The target is RNA polymerase subunit sigma-24 from Planctomycetota, or possibly one domain of it.

Target sequence: MQPDGNSAAKFEYSALVRSLGPGLTLLARQWCDAPEDVVQEAFLKLFHQTPFPENPRAWLFKVVRRDALNASRAQSRRKKREQISRGERVNWFCDSIEESLDGELVTRALKSQPGPIREILVLRLWNELSFDEIAELAGISPRTASRRYQSGLQAIRSQLNIKLEEFTRG

Starting minibinder sequence: MRKMPTKEELDKEAKEIQREFDKDMDELEKEFEAILAEKGEPSYEDILEFVQKELKIFRKFNKKLVSWIGKYLKLPESER

Backbone model:
Amino acid sequence: MQPDGNSAAKFEYSALVRSLGPGLTLLARQWCDAPEDVVQEAFLKLFHQTPFPENPRAWLFKVVRRDALNASRAQSRRKKREQISRGERVNWFCDSIEESLDGELVTRALKSQPGPIREILVLRLWNELSFDEIAELAGISPRTASRRYQSGLQAIRSQLNIKLEEFTRG
Amino acid sequence: MRKMPTKEELDKEAKEIQREFDKDMDELEKEFEAILAEKGEPSYEDILEFVQKELKIFRKFNKKLVSWIGKYLKLPESER
């Protein structure tokens, strides 16, 4: 039983890492400074999970979100204690201004949104979760998820249009 | 004159981004397979290094997707 189950779980696990890894990493980045560590630990937890979850996709989003939020709170507590070093971590999403103009604009627009809005945008746009799935994950109603998504999307489009107008006027 | 990207141009770009990601992942997996062929079993350090390289590929892919989304959001709503 377990040898055959291990082979099937190993194939499913590898496919999950490849398909979901990028989106999970972007989700974790909305909350914490070291999203790669959070995602790596989540994949290791899944690998050792007994029994293997019936819905490993939903399980991964739940664990990554939880652990990114915990990491975010630990970072805030540490920053309060080490007030002088707070200024060293300014750019959580991207560390280069030399990226493409479109990438820079989207990055700035996302960064300007509150964390709960960024989370929903990433879950919907990059990870294609339904509003019902987002609601379950974030502990909100589907109507609230939809409203936050639309508000965040409008804010991003507005910022992109403003920057685009400035560029074309030059 | 600034030109907005067409849907066709964006679809082509998305395929190129995906192809690059697949190429990077395929090369990393071959590298790990070579380690297994040489050593028989991976050490914990080999596994950790493999996972860390995967995460770097994910970051590169995410940067390109973020740029692509920005272009996609500029399309007329009738094309999205």
């Amino acid at each position: 039983m377990q040898p055959d189950g291990n082979s099937a779980a190993k194939f499913e696990y590898s496919a999950l890492v490849r398909s979901l890894g990028p989106g999970l990493t972007l989700l974790a980045r909305q909350w914490c400074d070291a999203p790669e560590d959070v995602v790596q630990e989540a994949f290791l937890k899944l690998f050792h999970q007994t029994p293997f979850p019936e819905n490993p996709r939903a399980w991964l989003f739940k664990v990554v979100r939880r652990d990114a939020l915990n990491a975010s709170r630990a970072q805030s507590r540490r920053k309060k204690r080490e007030q002088i070093s707070r200024g060293e971590r300014v750019n959580w999403f991207c560390d280069s201004i030399e990226e493409s103009l479109d990438g820079e604009l989207v990055t700035r627009a996302l960064k300007s949104q509150p964390g709960p809005i960024r989370e929903i945008l990433v879950l919907r746009l990059w990870n294609e979760l339904s509003f019902d799935e987002i609601a379950e994950l974030a502990g909100i109603s589907p109507r609230t998820a939809s409203r936050r998504y639309q508000s965040g999307l409008q804010a991003i489009r507005s910022q992109l249009n403003i920057k685009l107008e400035e560029f074309t006027r030059g | 004159m600034r030109k907005m990207p067409t849907k066709e141009e964006l679809d082509k770009e998305a395929k190129e981004i995906q192809r690059e990601f697949d190429k990077d992942m395929d090369e990393l997996e071959k590298e790990f397979e070579a380690i297994l062929a040489e050593k028989g079993e991976p050490s914990y350090e080999d596994i950790l290094e493999f996972v860390q390289k995967e995460l770097k590929i994910f970051r590169k892919f995410n940067k390109k997707l973020v740029s692509w989304i920005g272009k996609y959001l500029k399309l007329p709503e009738s094309e999205r």

All structures and binding outcomes here are computer predictions, and none was measured.

## Candidate 1: Glu29 to Trp and Asn62 to Arg

In the starting binder, Glu29 on helix 1 formed a salt bridge with target Arg18. Asn62 on helix 2 lay against target Pro22 and hydrogen-bonded to its backbone. With both replacements, the binder was predicted to bind less strongly, so the starting design remained the running best.

The candidate could not be placed reliably on the target. Losing either polar interaction could explain the drop, but the two effects could not be separated.

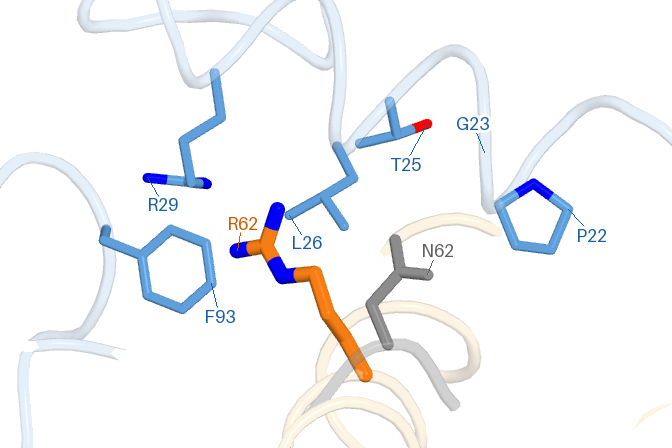
Asn62 to Arg, overlaid on the earlier pose near target Pro22, Leu26 and Arg29, with the old side chain gray, the new one orange and target residues blue. Each close-up shows one of several predicted models, with close polar atoms joined by dashes; the text goes by what most predictions agree on, which may be fewer bonds.

## Candidate 2: Gln52 to Arg

Gln52, on the binder's second helix, only grazed target Gln40. The prediction for arginine here was essentially no effect on binding, and the replacement was not kept.

Arg52 made no lasting contact with the target, which suggested that the position was too peripheral to matter much.

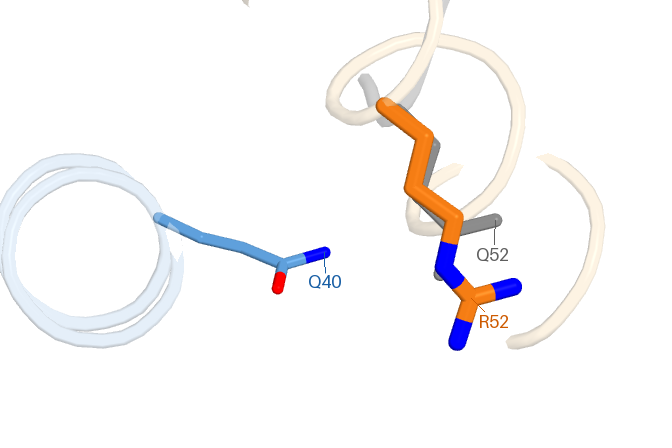
Gln52 to Arg, beside target Gln40.

## Candidate 3: Arg2 to Ala

Arg2, in the binder's N-terminal loop, rested against target Phe167. Trimming it to alanine produced about the same predicted binding, and the running best kept its arginine.

Ala2 had no persistent partner on the target, so the contact with Phe167 was probably worth little.

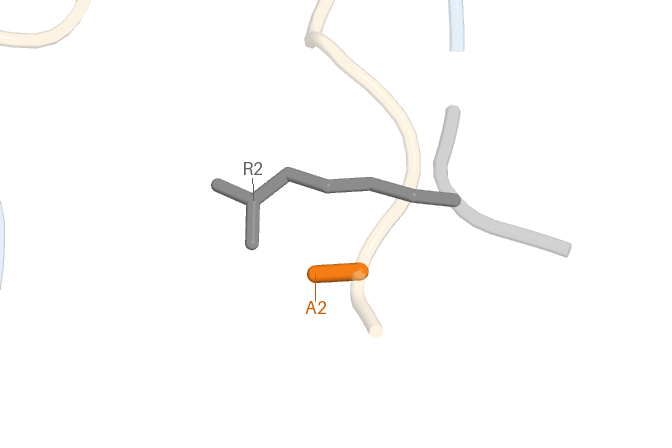
Arg2 to Ala, with the old binder overlaid on the new pose and no target residue near enough to draw.

## Candidate 4: Phe21 to Tyr and Lys74 to Gln

Binder Phe21 on helix 1 lay against target Arg18 and Pro22, while Lys74 on helix 2 formed a salt bridge with target Asp102. With these replacements made, the binder was expected to bind better, and it became the running best.

Tyr21 stayed against Pro22 and added a hydrogen bond to the backbone of Arg18. Gln74 gave up the salt bridge and touched target Leu164, and binder Leu73 picked up a contact with target Arg157. The tyrosine hydroxyl may have anchored a ring that already fitted, although neither replacement was tested alone.

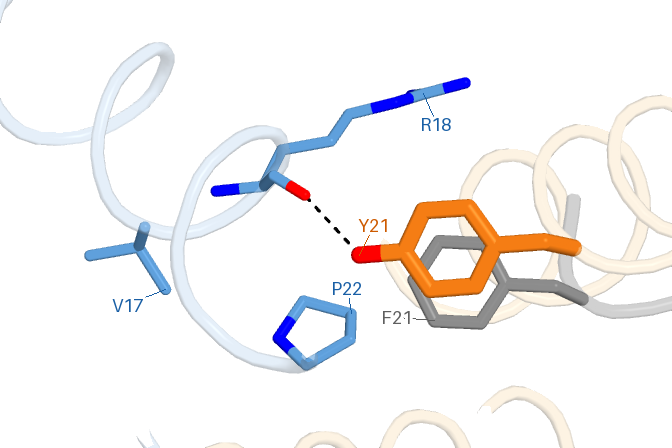
Phe21 to Tyr, with target Val17, Arg18 and Pro22.

## Candidate 5: Leu48 to Tyr and Leu73 to Arg

On the binder's second helix, Leu48 only brushed target Gln40, whereas Leu73 nestled against target Leu153, Ile156 and Arg157. The prediction classed this pair as strongly affinity-reducing relative to the running best, and it was dropped.

No dependable bound arrangement emerged. I would suspect Arg73, which would bring a positive charge onto a largely hydrophobic patch beside another arginine, but Tyr48 may have contributed.

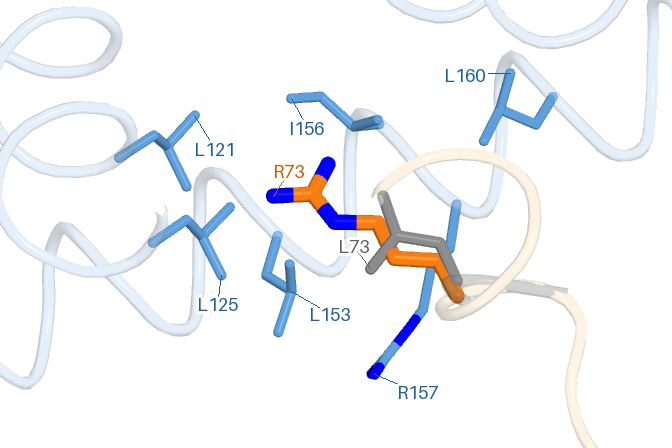
Leu73 to Arg, overlaid on the earlier pose among target Leu153, Ile156, Arg157 and Leu160.

## Candidate 6: Asn62 to Val and Leu73 to Tyr

Binder Asn62 held its hydrogen bond to the backbone of target Pro22, and binder Leu73 sat against target Leu153, Ile156 and Arg157. This candidate's modelled affinity appeared far lower than that of the running best, so neither replacement went forward.

Its position on the target was too uncertain to assign contacts. A valine side chain cannot make the asparagine's hydrogen bond, and tyrosine may be too large for the leucine's site. Either could have caused the loss.

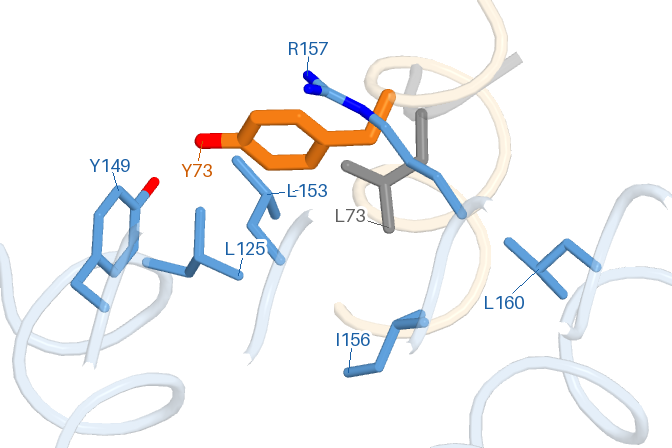
Leu73 to Tyr, overlaid on the earlier pose among target Leu153, Ile156, Arg157 and Leu160.

## Candidate 7: Asp22 to Tyr

Asp22, on the binder's first helix, engaged target Arg18 through a salt bridge and a backbone hydrogen bond. Carrying tyrosine instead, the binder was predicted to hold the target less strongly, and the aspartate stayed.

There was no trustworthy complex to inspect. Binder Asp22, Asp26 and Glu29 lined one helical face and had all paired with Arg18 in the starting design, so removing a carboxylate probably weakened that acidic cradle.

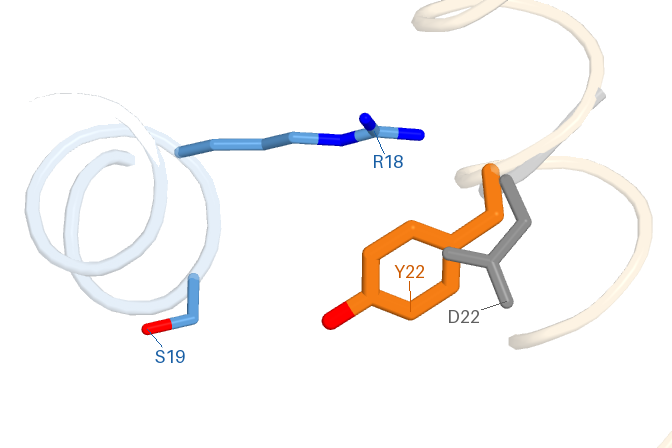
Asp22 to Tyr, with target Arg18 and Ser19.

## Candidate 8: Gln74 to Met

Binder Gln74, inherited from candidate 4, touched target Leu164. For methionine at this position the computed verdict was enhanced binding, and this candidate became the running best.

Met74 reached both Leu160 and Leu164 of the target, and binder Arg2 regained its contact with target Phe167. A flexible, nonpolar side chain presumably suited the leucine surface better than an amide did.

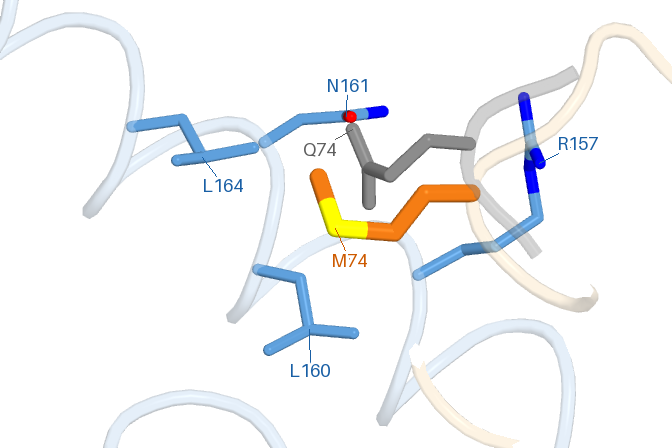
Gln74 to Met, with target Arg157, Leu160, Asn161 and Leu164.

## Candidate 9: Val51 to Leu and Asn62 to Trp

On binder helix 2, Val51 leaned on target Gln40, and Asn62 still lay against target Pro22, bonded to its backbone. Together the replacements produced much weaker predicted binding, and both were discarded.

The binder found no convincing placement. Arginine, valine and now tryptophan at position 62 had each accompanied a loss, consistent with a need for a small hydrogen-bonding side chain. Each came with a second replacement, however, so the case was circumstantial.

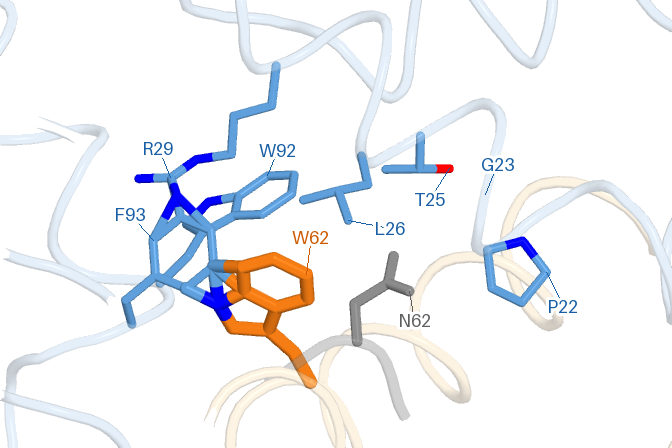
Asn62 to Trp, with target Pro22, Thr25, Leu26, Trp92 and Phe93.

## Candidate 10: Asp22 to Pro

In the running best, binder Asp22 was still paired with target Arg18. With proline in its place, the binder was expected to bind far worse, and the replacement was set aside.

New contacts could not be read with confidence. Like tyrosine, proline removed the charge, but it also lacks the backbone NH that a helix relies on. Distortion of helix 1 may therefore have added to the cost.

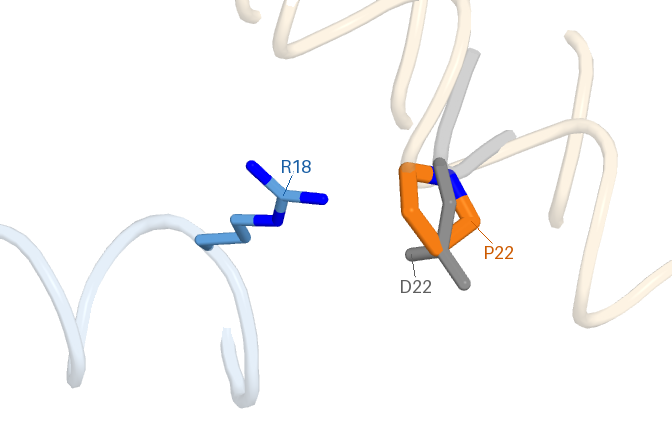
Asp22 to Pro, overlaid on the earlier pose beside target Arg18.

## Candidate 11: Asp26 to Gln

Binder Asp26, one turn along from Asp22, also formed a salt bridge with target Arg18. Glutamine here was computed to be strongly affinity-reducing, leaving the running best unchanged.

The complex was poorly defined. Glutamine is polar and comfortable in a helix, so the loss most likely reflected the missing negative charge, perhaps compounded by the longer side chain.

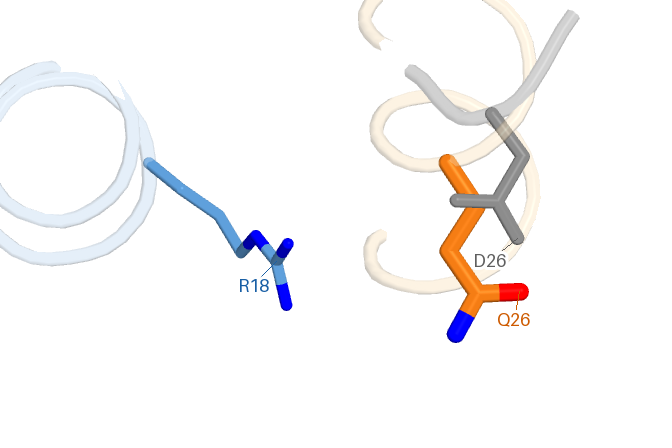
Asp26 to Gln, beside target Arg18.

## Candidate 12: Phe58 to Tyr and Gly70 to Tyr

On binder helix 2, Phe58 covered target Val17, Gly21 and Pro22, while Gly70 made only glancing contact with target Val106 and Leu160. Compared with the running best, the candidate's predicted affinity came out much lower, and it was not retained.

No reliable binding mode was found. The added hydroxyl at 58 might have been buried without a partner, or a ring at 70 might have wedged the surfaces apart. The pairing left both possibilities open.

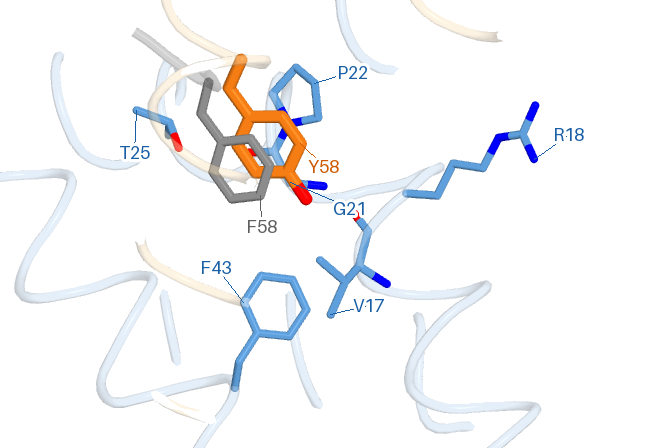
Phe58 to Tyr, with target Val17, Gly21, Pro22 and Phe43.

## Candidate 13: Asp22 to Gln and Asp26 to Val

Both of these binder aspartates made salt bridges to target Arg18. With the two replaced at once, the binder was predicted to bind far less strongly, so the running best kept them.

The candidate had no well-defined position on the target. Its outcome agreed with the single replacements at these sites and again suggested that Arg18 needed negative charge opposite it.

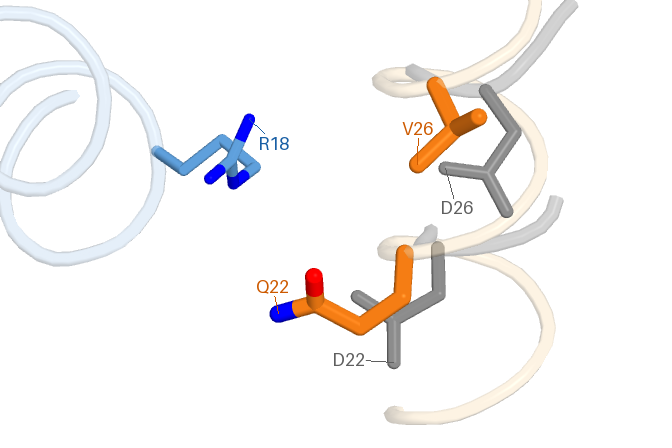
Asp22 to Gln and Asp26 to Val, beside target Arg18.

## Candidate 14: Leu55 to Phe and Arg80 to Gln

Binder Leu55 on helix 2 touched target Glu36, and the binder's C-terminal Arg80 sat close to the like charge of target Arg157. The prediction for this pair was greatly enhanced binding, making it the running best.

Phe55 spread across target Glu36, Val39 and Gln40. Gln80 hydrogen-bonded to Arg157, which also gained a salt bridge from binder Glu77. Broader packing and relief of charge repulsion were both plausible contributors, in unknown proportions.

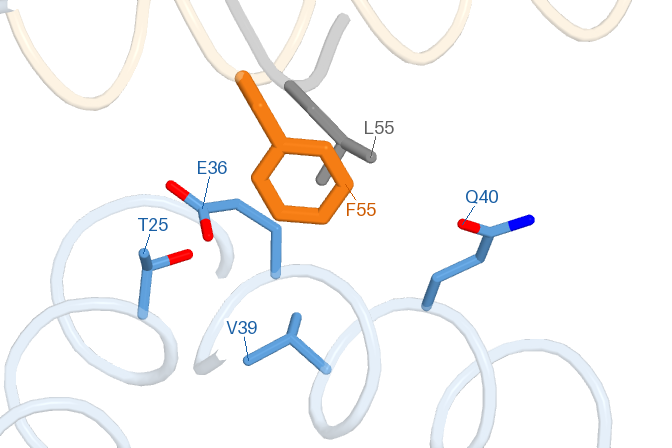
Leu55 to Phe, with target Thr25, Glu36, Val39 and Gln40.

## Candidate 15: Ile69 to Thr

Ile69, on the binder's second helix, lay against target Leu125 and Trp126. Threonine there produced tighter predicted binding than the running best and was carried forward.

Thr69 lost the contact with Leu125 but stayed against Trp126 and hydrogen-bonded to it. Elsewhere, binder Arg59 gained packing against target Glu36, as did binder Asn62 against target Leu26. Threonine probably suited the site because it kept a branched shape while offering the tryptophan a polar partner.

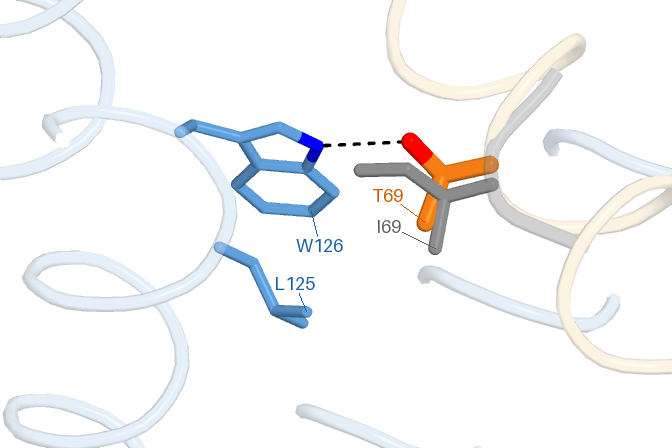
Ile69 to Thr, with target Leu125 and Trp126.

## The overall best design

Candidate 15 ranked highest, with predicted binding far better than that of the starting design. It carried Phe21 to Tyr, Leu55 to Phe, Ile69 to Thr, Lys74 to Met (by way of Gln) and Arg80 to Gln.

Its sequence: MRKMPTKEELDKEAKEIQREYDKDMDELEKEFEAILAEKGEPSYEDILEFVQKEFKIFRKFNKKLVSWTGKYLMLPESEQ

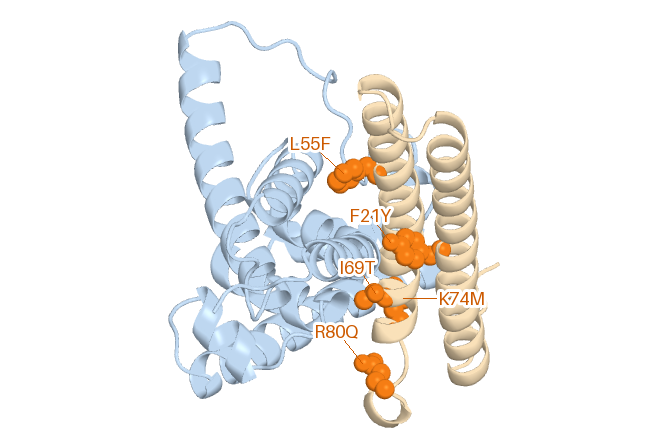
The whole final complex, with the target pale blue, the binder pale orange and the side chains that differ from the start as orange spheres.

## What this target wants from a binder

On binder helix 1, the predictions favored an acidic face toward target Arg18. Asp22 and Asp26 were each supported by single replacements, and Glu29 less directly. Beside them, the best design used Tyr21 to cover target Pro22 and hydrogen-bond to the backbone of Arg18.

Along helix 2, they favored nonpolar packing interspersed with small polar residues. Binder Phe55 lay over target Glu36, Val39 and Gln40, Phe58 over target Gly21 and Pro22, and Leu73 and Met74 on the leucine-rich surface around target Leu160. Binder Asn62 hydrogen-bonded to the backbone of Pro22, and Thr69 to target Trp126. Of these, only Met74 and Thr69 were tested in isolation. At the binder's C-terminus, acidic Glu77 and neutral Gln80 appeared to suit target Arg157, whereas binder positions 2 and 52 seemed to matter little.

The predictions argued most clearly against removing the aspartates that face Arg18, including by putting proline into that helix. On the weaker evidence of paired replacements, they also discouraged replacing Asn62, putting arginine or tyrosine at 73, introducing tyrosines at 58 and 70 together, and leaving a positive charge near target Arg157.